# Substitutions in a nanobody against a Thermus HicB antitoxin

The target is a HicB family antitoxin from a type II toxin-antitoxin system of Thermus, possibly a single domain of it.

Target sequence: MRVLRFDGSQKRRVYETPMGDGWVQEWPTGRCRAWWEGPGGEREDLGDFPSLEEAYEALEEAFIRRVVEAGLDEEEDDPQSLADPF

Starting nanobody: QWQLVESGGGLVQAGGSLRLSCTASGFTVSKNMRGWYRQTAGNEREWVALIPRSGYTAYADSVKGRFTISRDNAKNTVYLQMNSLKPEDTAVYYCTAQDPLLPDGDETYWGQGTPVTVSS

The site spans a target strand, R12 to E16, nearby loops, and a helical surface bearing acidic E53 and E60 and hydrophobic F63, I64 and V67. Numbering is sequential along each chain and follows no antibody scheme. All structures and outcomes here are computer predictions, not measurements.

## 1. S54N

Binder S54 in CDR2 makes side-chain and backbone hydrogen bonds to target E60. What does asparagine do there?

The variant ranks worse and is dropped. It has no reliable pose, but the longer side chain may misalign those bonds.

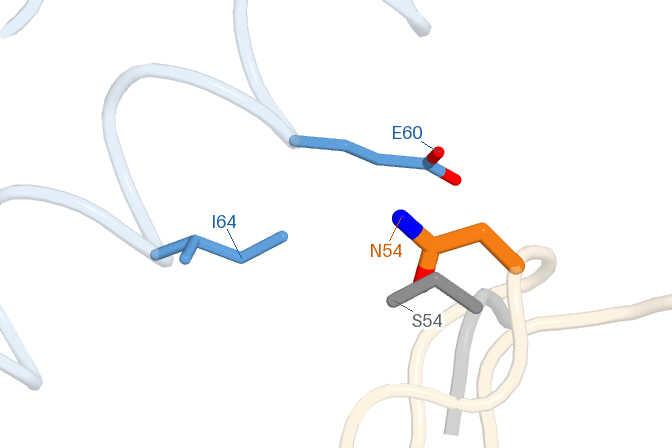
S54N beside target E60 and I64, with the old side chain gray, the new one orange and target residues blue. In every panel, a dashed line is a polar contact in that particular model; the text counts only contacts that most of the models share.

## 2. Y56F and D106L

Binder Y56 in CDR2 touches target I64 and hydrogen-bonds to D73, while binder D106 in CDR3 meets target R12. What if both become nonpolar?

This variant comes out far ahead in the prediction and becomes the baseline, the design that later substitutions build on. In a shifted pose, F56 touches target F63, I64, V67 and D73, and L106 touches target R12, V24 and L52. Binder Q98 gains a hydrogen bond to the backbone of target V14. Burying more hydrophobic surface probably helps, though neither substitution can be credited alone.

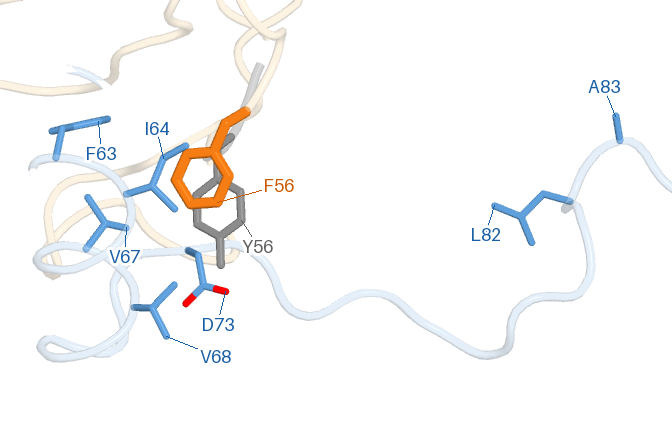
Y56F among target F63, I64, V67 and D73.

## 3. A58E and L106W

Binder A58 in CDR2 rests against target F63 and V67, and binder L106 against target R12, V24 and L52. How do glutamate and tryptophan fare?

The pair ranks far worse, with no dependable pose. A charge against hydrophobic residues, tryptophan's bulk, or both could be responsible.

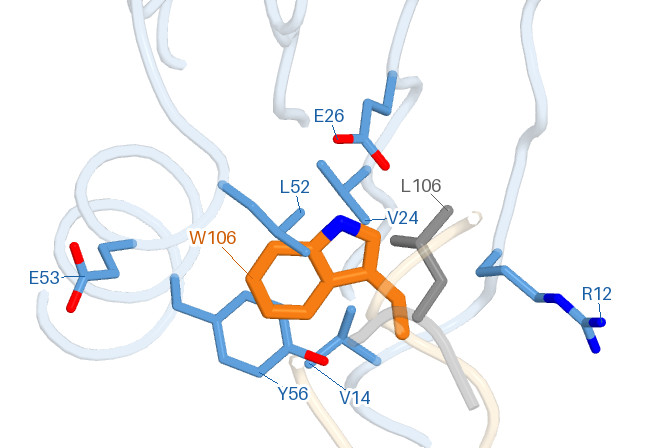
L106W laid onto the baseline pose, near target R12, V24 and L52.

## 4. P52L

Binder P52 in CDR2 lies against target E60 and F63. What happens with leucine?

It comes out behind in the prediction. Leucine also reaches target I64, but the pose moves, and binder Y37 loses its hydrogen bond to the target E16 backbone while binder Q98 gains one. Compact, rigid proline may seat CDR2 better.

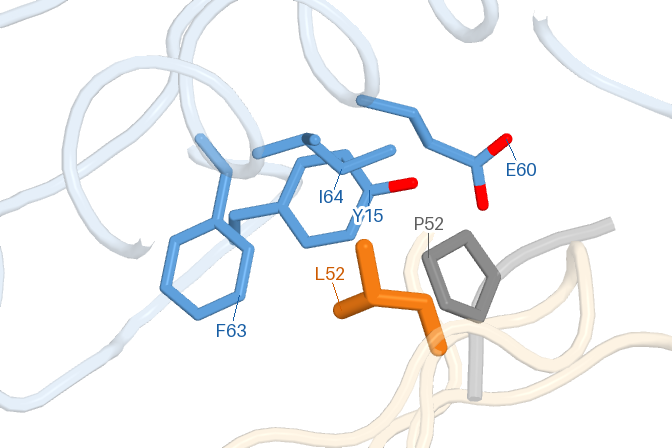
P52L with target Y15, E60, F63 and I64.

## 5. M33W and P52K

Binder M33 in CDR1 touches target V14 and Y15, and binder P52 meets target E60 and F63. What comes of tryptophan and lysine?

The variant falls far behind in the prediction and cannot be placed reliably. Either larger side chain might crowd the interface.

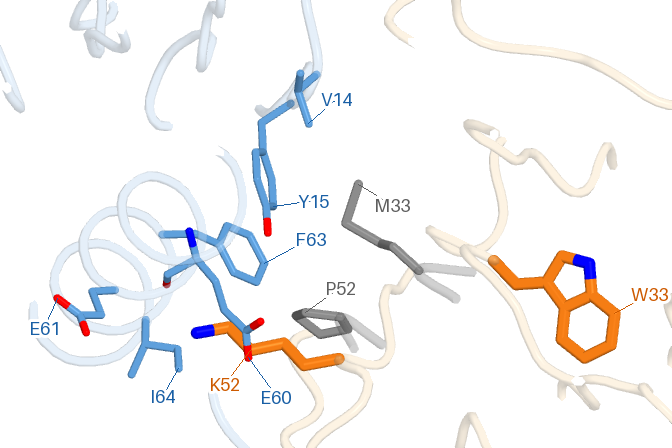
M33W and P52K laid onto the baseline pose, near target V14, Y15, E60 and F63.

## 6. S54F

What if phenylalanine replaces binder S54, the hydrogen-bond partner of target E60?

It ranks far worse, and the pose is uncertain. A likely reason is that the ring adds bulk while removing the bonding hydroxyl.

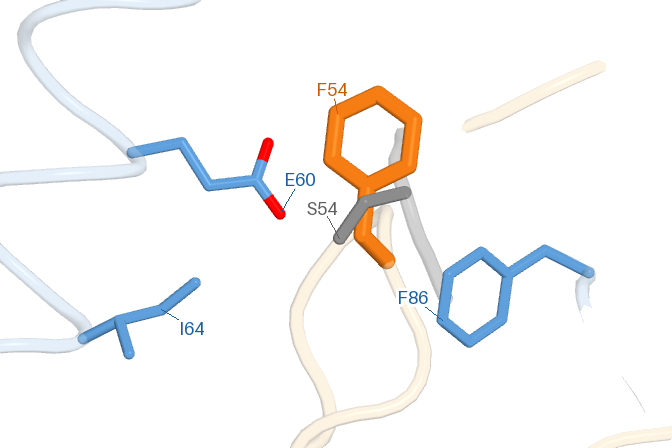
S54F near target E60, I64 and F86.

## 7. L50G

Binder L50 in CDR2 leans on target Y15 and F63. What follows from removing its side chain?

The prediction puts this variant far behind. Glycine makes no consistent contact and the pose shifts, suggesting that leucine fills an important hydrophobic space.

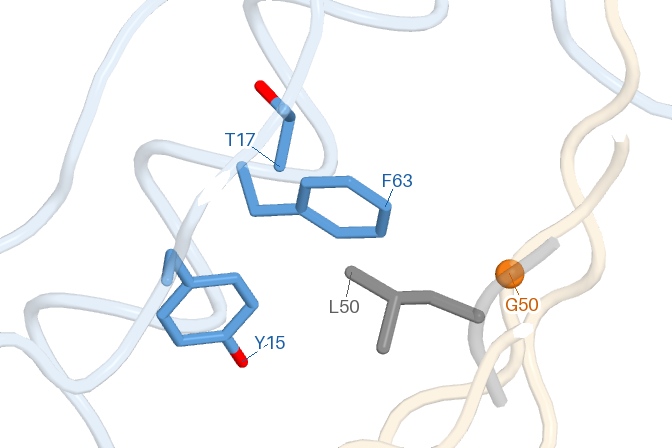
L50G with target Y15, T17 and F63.

## 8. L106K

Binder L106 contacts target R12, V24 and L52. How does lysine compare?

It ranks worse. Lysine finds no stable partner, and binder Q98 loses its hold on target V14. A positive charge probably suits neither the hydrophobic neighbors nor the arginine.

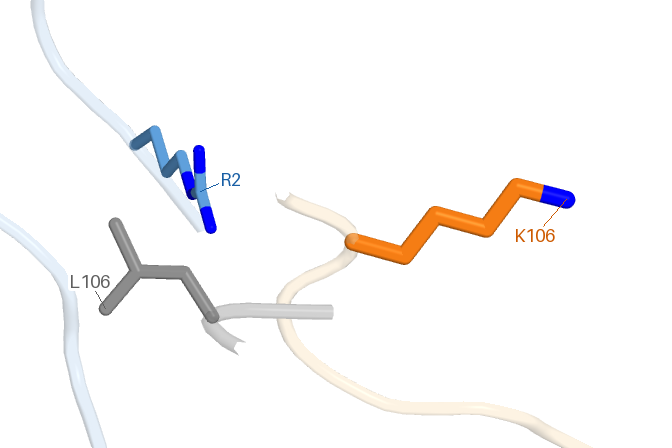
L106K near target R2, with the old binder laid onto the new pose.

## 9. P100H and L101K

In CDR3, binder P100 touches target L52, E53 and Y56, and binder L101 touches target E53. What do histidine and lysine change?

The variant ranks about the same, so the baseline stays. The pose shifts, with H100 against target V14 and Y56 and K101 lacking a regular contact. This stretch may tolerate some rearrangement.

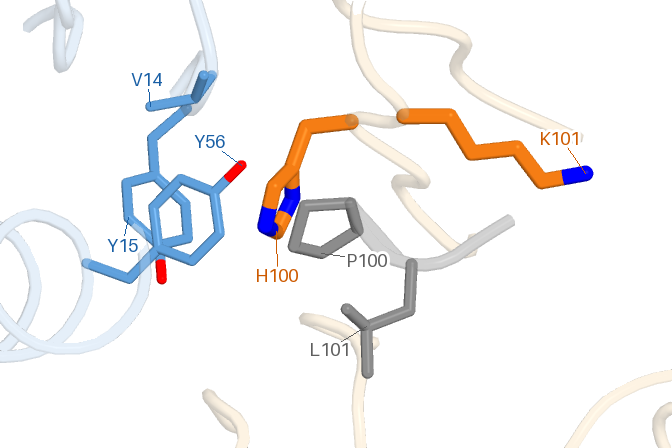
P100H and L101K near target V14, Y15 and Y56, with the old binder laid onto the new pose.

## 10. S54K

Binder S54 hydrogen-bonds to acidic target E60. What does a positive charge do here?

Lysine comes out far behind in the prediction, without a trustworthy pose. Taken with asparagine and phenylalanine, this suggests that serine's small size and bonding geometry matter more than an opposite charge.

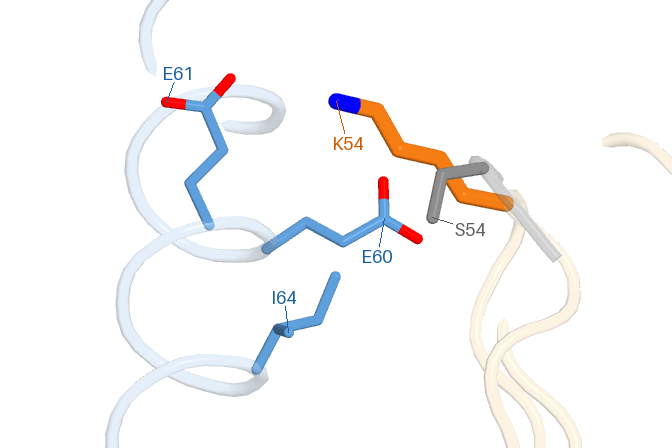
S54K beside target E60, E61 and I64.

## 11. A58I and P100I

Binder A58 meets target F63 and V67, and binder P100 meets target L52, E53 and Y56. What if both become isoleucine?

The result ranks far worse, and no pose is dependable. Both variants that enlarge A58 fare badly, hinting at limited room, but each carries a second substitution that could be the cause.

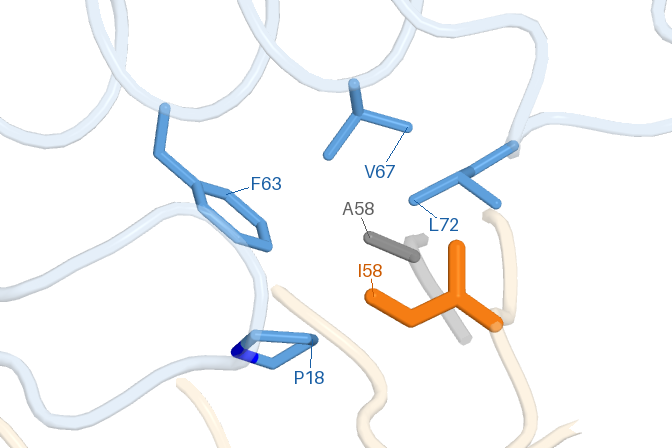
A58I among target P18, F63, V67 and L72.

## 12. L101F

Binder L101 lies against target E53. How does an aromatic ring fare there?

The prediction is roughly level, and leucine stays. Phenylalanine keeps the same partner, while binder L106 picks up target E26. The ring probably has little to gain beside a charged residue.

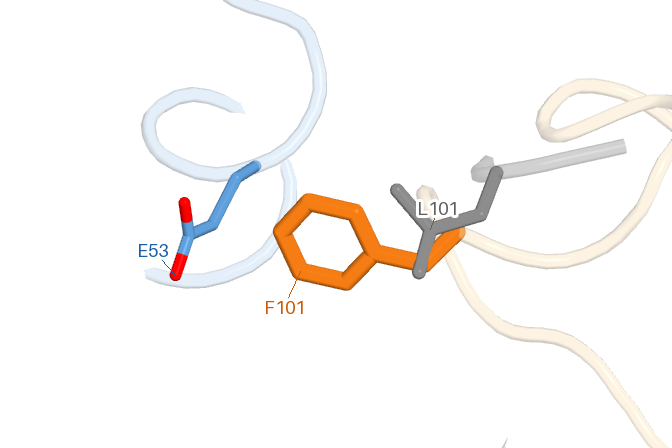
L101F beside target E53.

## 13. L102G

Binder L102 in CDR3 has no consistent contact with the target. What happens with glycine?

It ranks better, and L102G joins the baseline. Glycine makes no lasting contact either, but the pose shifts. Binder M33 trades target V14 for T17 and F63, binder L50 trades target Y15 for T17, and binder Y37 loses its bond to target E16. Added flexibility may let the loop settle more favorably.

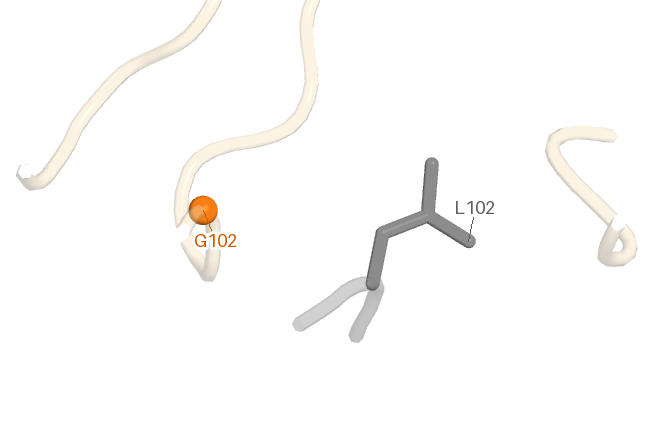
L102G, with the old binder laid onto the new pose and no target residue close enough to draw.

## 14. R34M

Binder R34 in CDR1 also lacks a regular target partner. What does methionine do?

It comes out ahead in the prediction and is carried forward. M34 likewise stays off the target, but binder R53 gains contact with target Y56 and a backbone hydrogen bond to target E60, while binder M33 loses target T17. The effect seems indirect, and the contacts do not reveal its cause.

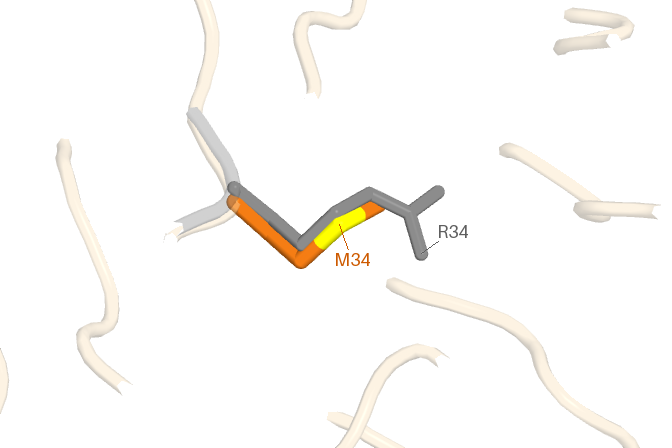
R34M, with no target residue close enough to draw.

## 15. F56Y and D104Q

Binder F56 now touches target I64, V67, V68 and D73, and binder D104 in CDR3 bonds backbone to backbone with target M1. How do tyrosine and glutamine compare?

Together they rank worse. Q104 keeps the backbone bond, while the tyrosine hydrogen-bonds to target D73 but loses V67. Binder R53 and A58 lose target Y56 and F63, respectively. The hydroxyl may disturb hydrophobic packing, though the charge removed at 104 could also matter.

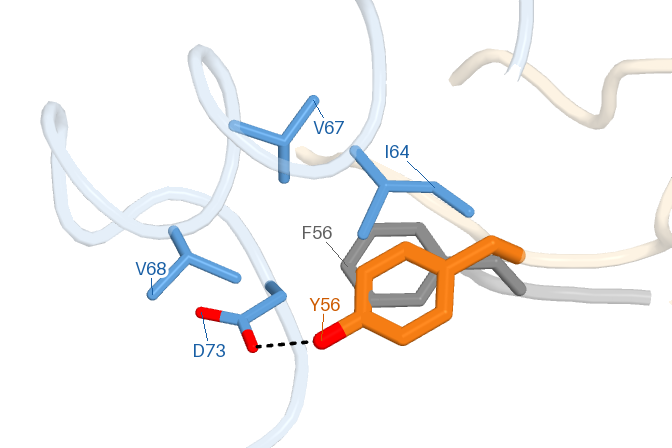
F56Y with target I64, V67, V68 and D73.

## 16. L50W

Binder L50 now rests on target T17, P18 and F63. What if it becomes tryptophan?

The variant lands far behind in the prediction. Tryptophan retains only target F63, which binder A58 no longer touches. Since glycine also fares badly, this space seems sized for a medium side chain.

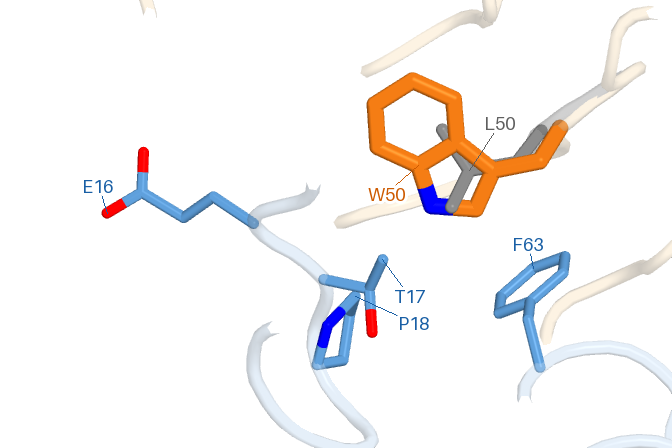
L50W near target E16, T17, P18 and F63.

## What does this target want from a binder?

The best design carries R34M, Y56F, L102G and D106L. It ranks far better than the start, and its interface is predicted with confidence.

Final sequence: QWQLVESGGGLVQAGGSLRLSCTASGFTVSKNMMGWYRQTAGNEREWVALIPRSGFTAYADSVKGRFTISRDNAKNTVYLQMNSLKPEDTAVYYCTAQDPLGPDGLETYWGQGTPVTVSS

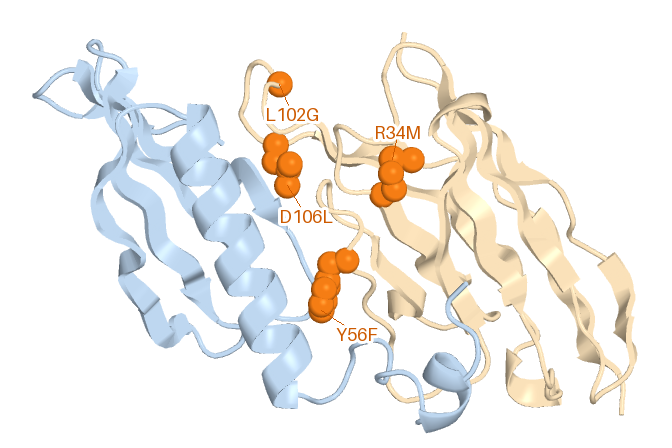
The final complex, with the target pale blue, the binder pale orange and side chains that differ from the start as orange spheres.

The predictions favor a closely fitted CDR2 along the target helix. Binder S54 supplies a small hydroxyl side chain for target E60. Medium-sized L50, compact P52, aromatic F56 and probably a small residue at 58 cover the hydrophobic surface around target F63, I64 and V67, joined by binder M33.

In CDR3, they favor leucine at binder 106, which ends up along target R13 to E16, while position 101 appears tolerant. Away from direct contact, they prefer glycine at binder 102 and methionine at 34.

They argue against larger residues at binder 52 and 54, glycine or tryptophan at 50, and lysine at 106. Bulk or charge at 58 and tyrosine at 56 also look unfavorable, though that evidence comes only from paired substitutions.